Scientist: The target is the Arf-GAP domain of Saccharomyces cerevisiae protein GTS1, and the binder is an antibody Fv.

Target: DRELKELINSSENANKCGECGNFYPTWCSVNLGVFLCGRCASVHRKVFGSRDDDAFSNVKSLSMDRWTREDIDELVSLGGNKGNARFWNPKNVPFPFDGDDDKAIVEHYIRDKYILGKFRYDEIKPED

Starting binder: VH: QVQLQESGPGLVKPSETLSLTCTVSGFITDDDYDHWVRQAPGKGLEWLGVIFLDAGAIYNTPFTSRLTISVDTSKNQFSLKLSSVTAADTAVYYCAREEYNYLLHWGQGTLVTVSS VL: EIVLTQSPDFQSVTPKEKVTITCRASQSVGTNLHWYQQKPDQSPKLLIKHASILASGIPSRFSGSGSGTDFTLTINSLEAEDAATYYCQQMDSNSMTFGQGTKLEIK

Computed backbone of the complex, before any changes:
Amino acid sequence: DRELKELINSSENANKCGECGNFYPTWCSVNLGVFLCGRCASVHRKVFGSRDDDAFSNVKSLSMDRWTREDIDELVSLGGNKGNARFWNPKNVPFPFDGDDDKAIVEHYIRDKYILGKFRYDEIKPED
Amino acid sequence: QVQLQESGPGLVKPSETLSLTCTVSGFITDDDYDHWVRQAPGKGLEWLGVIFLDAGAIYNTPFTSRLTISVDTSKNQFSLKLSSVTAADTAVYYCAREEYNYLLHWGQGTLVTVSS
Amino acid sequence: EIVLTQSPDFQSVTPKEKVTITCRASQSVGTNLHWYQQKPDQSPKLLIKHASILASGIPSRFSGSGSGTDFTLTINSLEAEDAATYYCQQMDSNSMTFGQGTKLEIK
Repeated sequence: DRELKELINSSENANKCGECGNFYPTWCSVNLGVFLCGRCASVHRKVFGSRDDDAFSNVKSLSMDRWTREDIDELVSLGGNKGNARFWNPKNVPFPFDGDDDKAIVEHYIRDKYILGKFRYDEIKPED
Repeated sequence: QVQLQESGPGLVKPSETLSLTCTVSGFITDDDYDHWVRQAPGKGLEWLGVIFLDAGAIYNTPFTSRLTISVDTSKNQFSLKLSSVTAADTAVYYCAREEYNYLLHWGQGTLVTVSS
Repeated sequence: EIVLTQSPDFQSVTPKEKVTITCRASQSVGTNLHWYQQKPDQSPKLLIKHASILASGIPSRFSGSGSGTDFTLTINSLEAEDAATYYCQQMDSNSMTFGQGTKLEIK
């Protein structure tokens, strides 16, 4: 709990949603390494469906879900919000604030980012 | 389109607790960020705090010792309690729902006067 | 806390003129700066979101610009109905704050 609060407030995460920048994220996609506000978490859940460990985006509540050492270690290794942005959005495609009151527009943005990989410079990532 | 409406007593005595309720026409979910904002007569807007259904509330610093914001999902209501009020707490109180860092949906406001 | 300082506090303006209102933040808020219009005895109404994006249903004579610390709300060709108080707002810190407001009146 204290360790998670320290992680959220670190420079990597800045106590902000990693999708829209909303202050005070209350959710996290553990396997995508990104903290989420409630609205972006809802979009992740709708786009990716499952809320189990096998989900493409494993969304957990910061207060209501069980957090393991493995969850925290995975977040740290992924680099949090900054790591997510470096990997999934190096083109720095802006969050679609122009249509953000339409959930379908935000859903398309999230699909483009993670499913289609459109915000990455190389759509075929070389093996390192 | 969500609609918000404030309700509560319009007159509160000094040193007592100001208590208001905001009723939401839709549901309050764990995805919603709902705020209280007030405006003293002839003055500007002052943010009081925000509530997250599953994560509690965040209060503007001057109010942390006197302010409680709570939610009752069964009634689609969130509430404000401000203790130990003085004349300086006289204001129109607004509830509002945030979208992405801005407040899109506002209630009509309710004037609360703190007076003997 | 991020303090937002608007200028001017008050302006008396003639219809059809261009009006410029500024908002300065005490530290950078990126583009996380929003503008509201409040007419007498009414709730605030969103005009501009995220510095420069016009809110739904707002006339195109309103526009916003800026990033970081310096922001501008512009009304091109003022209408009589634009007499109101205008507020900037940020939420890029631990708290939401508003500017002190700019009141526009028609000459």

Where does the antibody sit?

Colleague: Over the target's Cys20 to Trp27 stretch, the helix bearing Arg39, and the region from Phe95 onward. HC and LC mark the antibody's heavy and light chains, each numbered sequentially. All structures and effects here come from comparing computed models, not from measurement.

Scientist: How does HC Phe52Tyr affect affinity? That CDR-H2 ring rests on target Tyr24 and Thr26.

Colleague: Predicted affinity drops sharply. No reliable pose emerges, so a lack of room for the hydroxyl is only a guess.

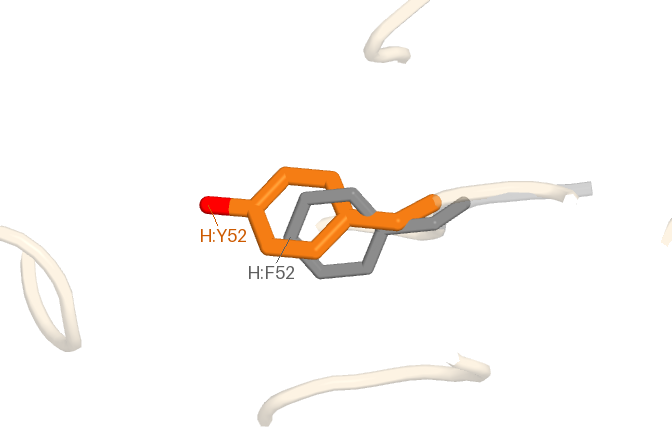
HC Phe52Tyr, old binder overlaid on the new pose, with the old side chain gray, the new orange, and no target residue (otherwise blue) near enough to draw. These views use one predicted model apiece and draw its polar contacts as dashes; the text goes by what most predictions agree on, which may be fewer bonds.

Scientist: In CDR-L3, LC Met91 grazes target Phe23. Is Met91Tyr a gain, loss or wash?

Colleague: A predicted loss. Tyrosine only brushes target Asn22, Phe23 and Tyr24, while HC Tyr33 and HC Phe52 lose contacts with Tyr24, suggesting it unsettles its neighbours.

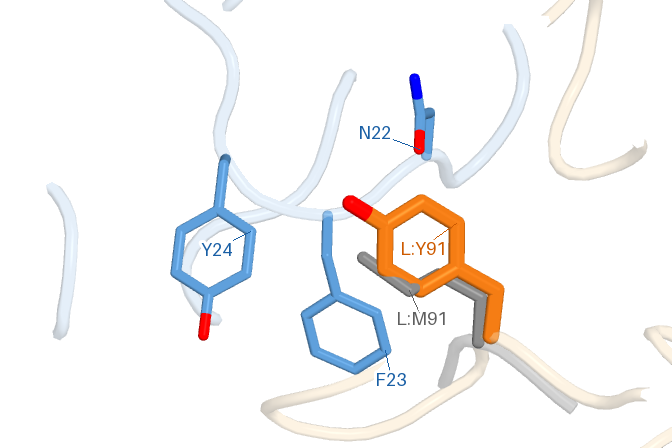
LC Met91Tyr beside target Asn22, Phe23 and Tyr24.

Scientist: Is HC Asp54Leu bad news? The aspartate touches target Met64, and its backbone hydrogen-bonds to target Ser63.

Colleague: Neither good nor bad, as modelled. Leucine keeps both contacts, which apparently need no charge.

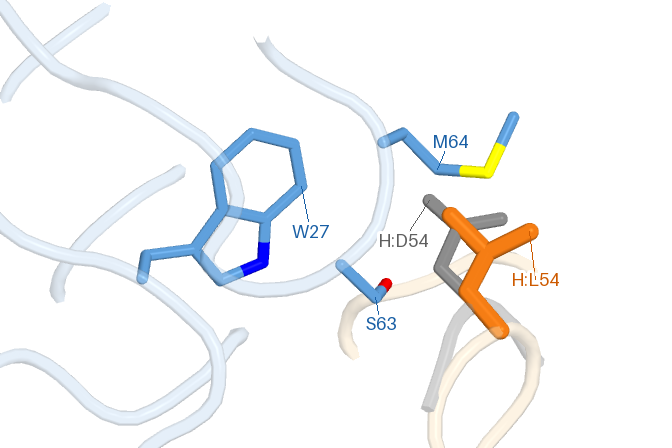
HC Asp54Leu with target Trp27, Ser63 and Met64.

Scientist: What happens in the variant with HC Asp30Tyr, Asp54Ile and Ile58Gly? The old side chains meet target Trp27, Met64 and Tyr24, respectively.

Colleague: Binding is predicted to dip slightly. HC Tyr30 meets target Met64 and HC Ile54 adds target Thr26 and Trp27, but glycine hardly reaches target Tyr24. That lost packing may outweigh the additions.

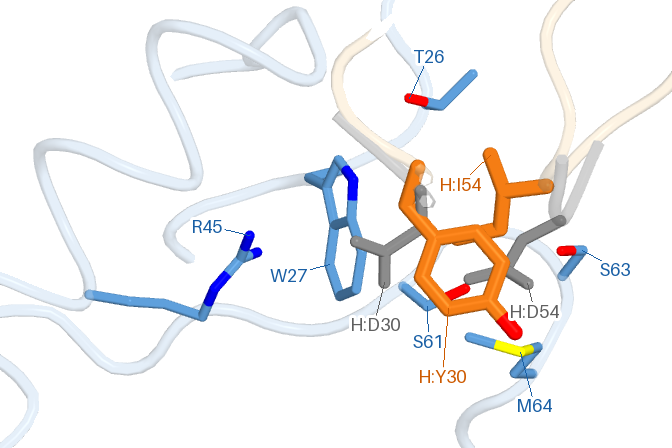
HC Asp54Ile and Asp30Tyr near target Thr26, Trp27, Ser63 and Met64.

Scientist: Evaluate HC Glu99Gly with LC Met91Phe and Asn94Asp. The CDR-H3 glutamate forms a salt bridge with target Arg39; the methionine skims target Phe23, and the asparagine lies against it.

Colleague: Predicted affinity increases, and this becomes the parent sequence. The backbones of HC Gly99 and LC Asp94 hydrogen-bond to target Arg39 and Tyr24, respectively, and LC Phe91 leans on that tyrosine. These may repay the lost salt bridge, but no substitution can be credited alone.

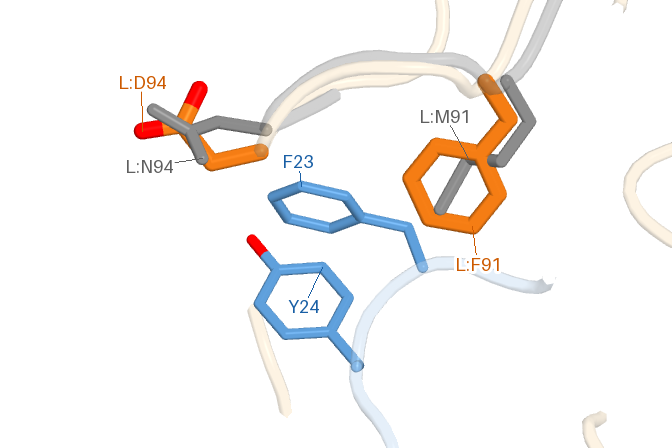
LC Asn94Asp and Met91Phe with target Phe23 and Tyr24.

Scientist: HC Asp31Glu with LC Phe91Arg: gain, loss or wash? The aspartate sits against the target's Arg39 helix and pairs with its Lys103; the phenylalanine contacts its Tyr24.

Colleague: A slight predicted gain, so both carry forward. Glutamate keeps the salt bridge and adds a hydrogen bond to target Ser42, perhaps through longer reach, while arginine lies against target Phe23.

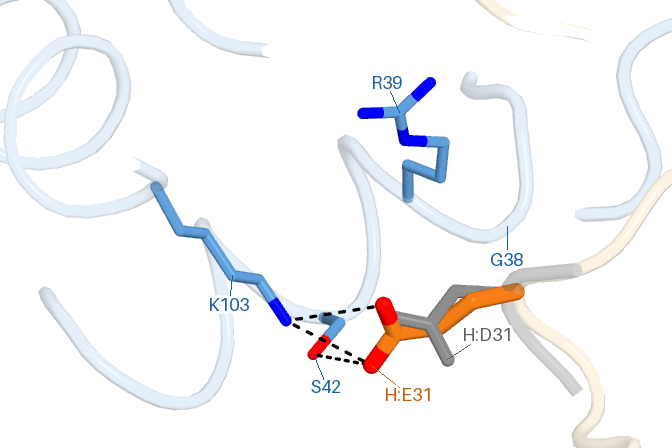
HC Asp31Glu with target Gly38, Arg39, Ser42 and Lys103.

Scientist: Are HC Glu98Arg, HC Asn101Gln and LC Asp92Phe bad news together? The glutamate skims target Asn22 and Arg39, the asparagine hydrogen-bonds along target Gly21 to Phe23, and the aspartate pairs with target Lys16.

Colleague: Yes, very bad for predicted binding. There is no trustworthy pose to inspect. Placing arginine near target Arg39 could be repulsive, but the cause is unresolved.

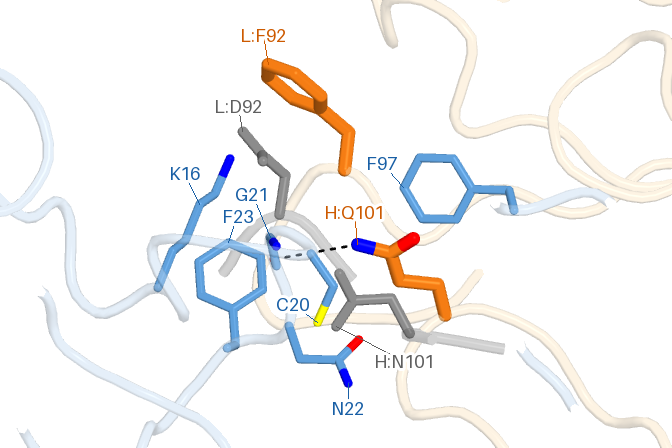
HC Asn101Gln and LC Asp92Phe near target Lys16, Gly21, Asn22 and Phe23.

Scientist: What happens with LC Ser93Leu? The serine scarcely reaches target Phe23.

Colleague: Binding is expected to rise, and leucine joins the parent sequence. It nestles against target Asn15, Phe23 and Tyr24, and its backbone hydrogen-bonds to Tyr24. Covering those aromatic rings with a nonpolar side chain probably helps.

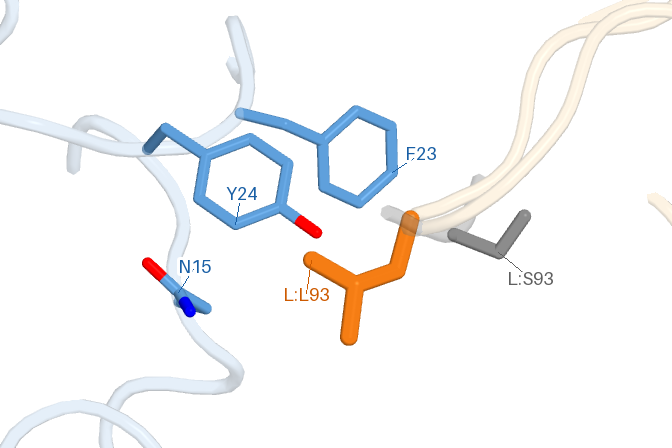
LC Ser93Leu with target Asn15, Phe23 and Tyr24.

Scientist: Evaluate reversing that with LC Leu93Ser, together with LC Asp94Asn. The aspartate hydrogen-bonds to target Tyr24.

Colleague: No discernible effect on predicted affinity, so the parent sequence stays. Serine gives up leucine's packing, but LC Asn94 settles on target Phe23, possibly compensating.

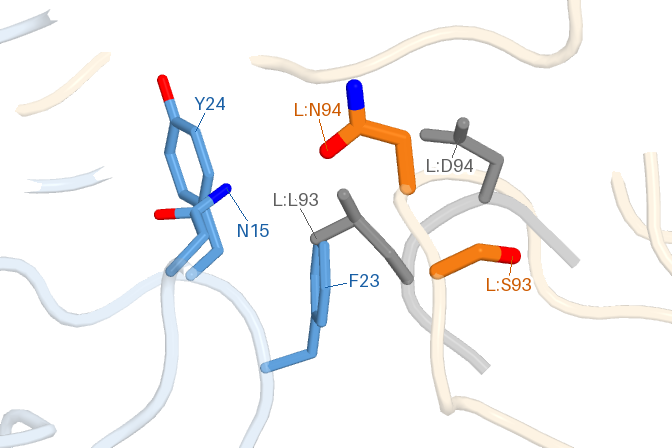
LC Leu93Ser and Asp94Asn with target Asn15, Phe23 and Tyr24.

Scientist: HC Glu31Phe, HC Tyr102Asn and LC Asp92Ile: gain, loss or wash? The glutamate pairs with target Lys103, the tyrosine hydrogen-bonds to target Asp100 and the Phe97 backbone, and the aspartate now grazes target Phe23.

Colleague: A large predicted loss. HC Phe31 finds target Trp27 but cannot form the salt bridge, HC Asn102 holds no lasting contact, and LC Ile92 remains peripheral. The missing polar links are plausible causes.

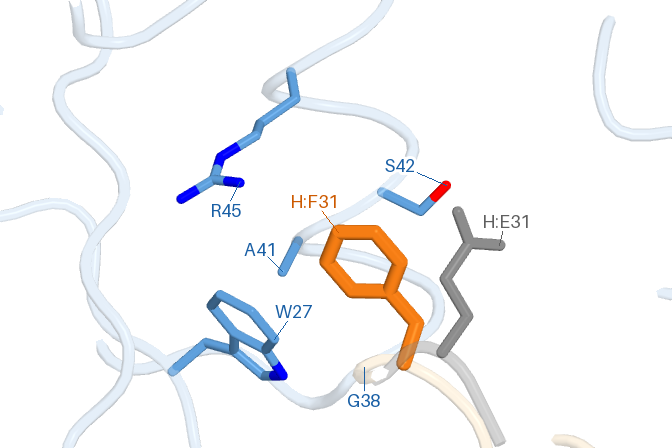
HC Glu31Phe near target Trp27, Gly38, Ala41 and Ser42, old binder overlaid on the new pose.

Scientist: Is HC Ile58Val bad news, given that isoleucine rests on target Tyr24?

Colleague: Neither good nor bad, by prediction. Valine still reaches the ring, so the extra carbon seems dispensable.

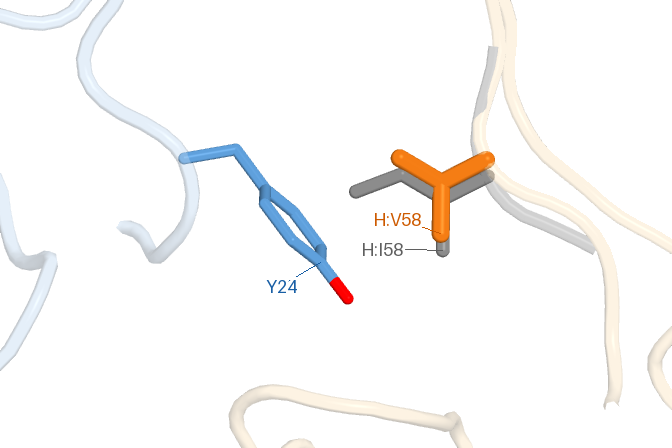
HC Ile58Val beside target Tyr24, old binder overlaid on the new pose.

Scientist: And what happens with HC Ile58Leu, at that same contact?

Colleague: Modelled binding goes down. Leucine also touches target Tyr24, so the local contact doesn't explain it, although LC Leu93 loses its hold on target Phe23.

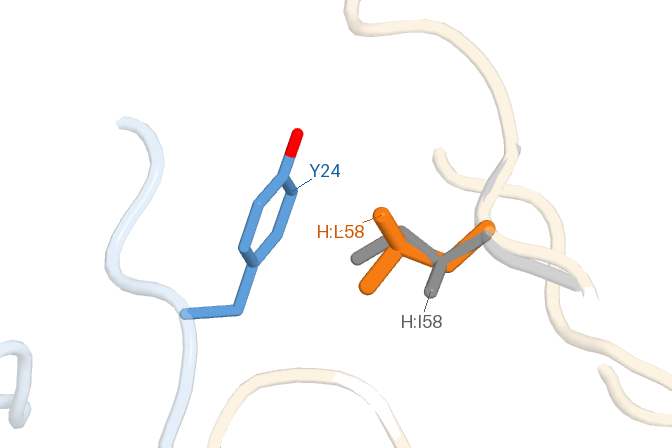
HC Ile58Leu beside target Tyr24, old binder overlaid on the new pose.

Scientist: Evaluate HC Asn101Tyr. This CDR-H3 asparagine hydrogen-bonds to the backbone of target Gly21.

Colleague: Predicted affinity decreases, even though tyrosine bonds to the target backbone from Cys20 to Asn22 and touches Phe23 and Phe97. Its bulk may disturb the light chain: LC Lys49 loses its bond to target Phe97, and LC Leu93 leaves target Asn15.

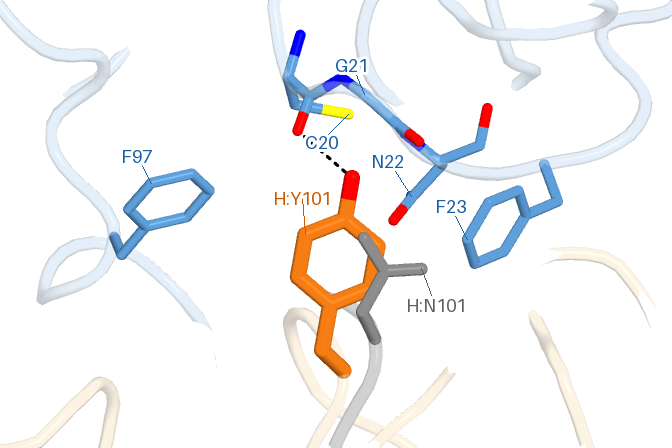
HC Asn101Tyr among target Cys20, Gly21, Asn22, Phe23 and Phe97.

Scientist: LC Leu93Asn replaces the leucine lying on target Asn15, Phe23 and Tyr24. Gain, loss or wash?

Colleague: Probably a loss, as computed. Asparagine merely brushes target Phe23. It is similar in size to leucine, so polarity may be the trouble.

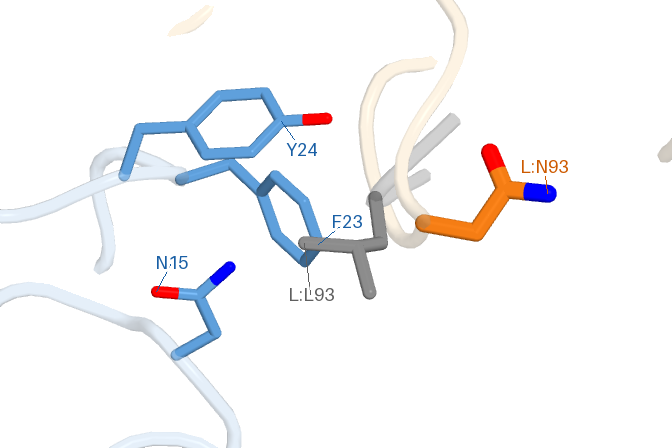
LC Leu93Asn with target Asn15, Phe23 and Tyr24.

Scientist: Is HC Gly99Leu bad news? The glycine backbone currently hydrogen-bonds to target Asn22 and Arg39.

Colleague: No, it is mildly good news for predicted binding, and enters the parent sequence. Leucine spans target Arg39, Asp100 and Asp101, and HC His105 gains a hydrogen bond to Asp101. It seems to fill space that glycine leaves open.

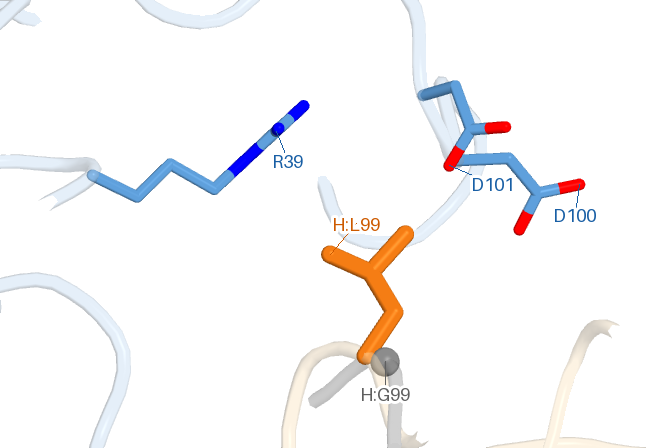
HC Gly99Leu with target Arg39, Asp100 and Asp101.

Scientist: What happens with HC Tyr100His, LC His50Leu and LC Asp92Trp? The tyrosine sits among target Cys20, Arg39, Phe95 and Phe97, the histidine touches Phe97 too, and the aspartate skims target Phe23.

Colleague: Binding is expected to fall steeply. HC His100 loses the packing against target Arg39 and a backbone bond to target Asn22, LC Leu50 keeps its contact, and LC Trp92 reaches target Lys16. A smaller, more polar ring may suit the hydrophobic pocket poorly, though this variant doesn't isolate it.

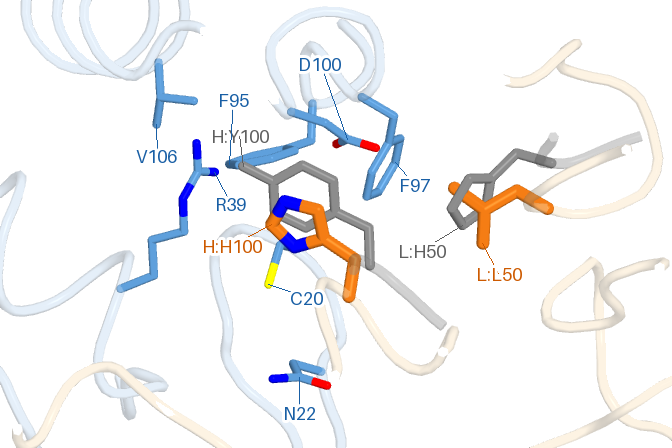
HC Tyr100His and LC His50Leu near target Cys20, Arg39, Phe95 and Phe97.

Scientist: Evaluate HC Ile58Arg, Tyr100Phe and Leu104Arg. The old residues contact target Tyr24, that same pocket and target Asp100, respectively.

Colleague: Predicted affinity hardly changes, so none is kept. HC Arg58 still meets target Tyr24, HC Phe100 occupies the pocket, and HC Arg104 forms salt bridges with target Asp100 and Asp101. Hydrogen bonds lost at HC positions 100, 102 and 105 may offset those bridges.

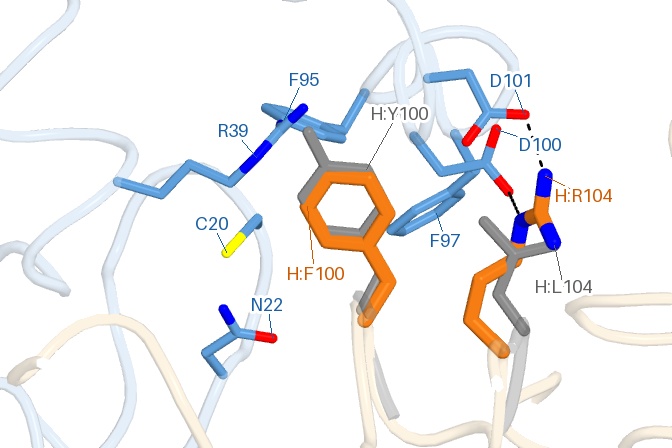
HC Tyr100Phe and Leu104Arg near target Phe95, Phe97, Asp100 and Asp101.

Scientist: LC Leu93Met, where leucine covers target Asn15, Phe23 and Tyr24: gain, loss or wash?

Colleague: A predicted wash, and leucine stays. Methionine covers the same residues, consistent with a preference for nonpolar bulk.

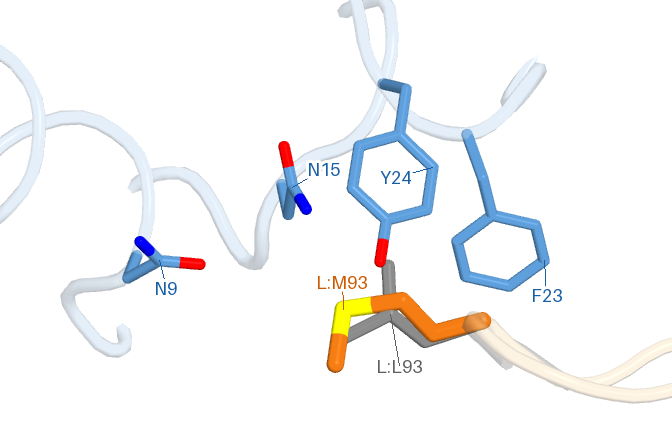
LC Leu93Met with target Asn9, Asn15, Phe23 and Tyr24.

Scientist: Which variant ranks highest overall?

Colleague: The one carrying HC Asp31Glu and Glu99Leu with LC Met91Arg, Ser93Leu and Asn94Asp. It is predicted to bind far better than the start, with a confidently modelled interface.

Its sequence: VH: QVQLQESGPGLVKPSETLSLTCTVSGFITDEDYDHWVRQAPGKGLEWLGVIFLDAGAIYNTPFTSRLTISVDTSKNQFSLKLSSVTAADTAVYYCARELYNYLLHWGQGTLVTVSS VL: EIVLTQSPDFQSVTPKEKVTITCRASQSVGTNLHWYQQKPDQSPKLLIKHASILASGIPSRFSGSGSGTDFTLTINSLEAEDAATYYCQQRDLDSMTFGQGTKLEIK

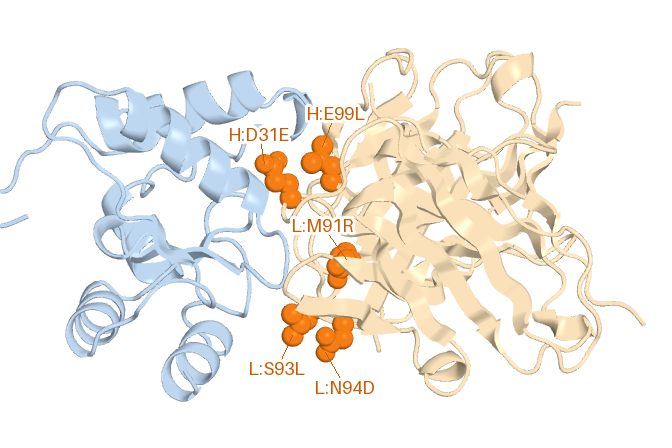
The whole final complex, target pale blue and binder pale orange, with side chains that differ from the start as orange spheres.

Scientist: So what does this target want from a binder?

Colleague: Around target Phe23 and Tyr24, the predictions favor nonpolar cover: leucine or methionine at LC 93, phenylalanine at HC 52, and isoleucine or valine at HC 58. In CDR-H3 they favor HC Asn101 beside target Gly21 and, modestly, leucine over glycine at HC 99. Less directly, the combined variants support tyrosine or phenylalanine at HC 100 against target Phe95 and Phe97, HC Tyr102 bonding to target Asp100, and an acid at HC 31 facing target Lys103.

They disfavor tyrosine at HC 52, HC 101 or LC 91, leucine at HC 58, and probably asparagine at LC 93. Extra contacts alone are a poor guide, because a side chain can add its own while its neighbours lose theirs.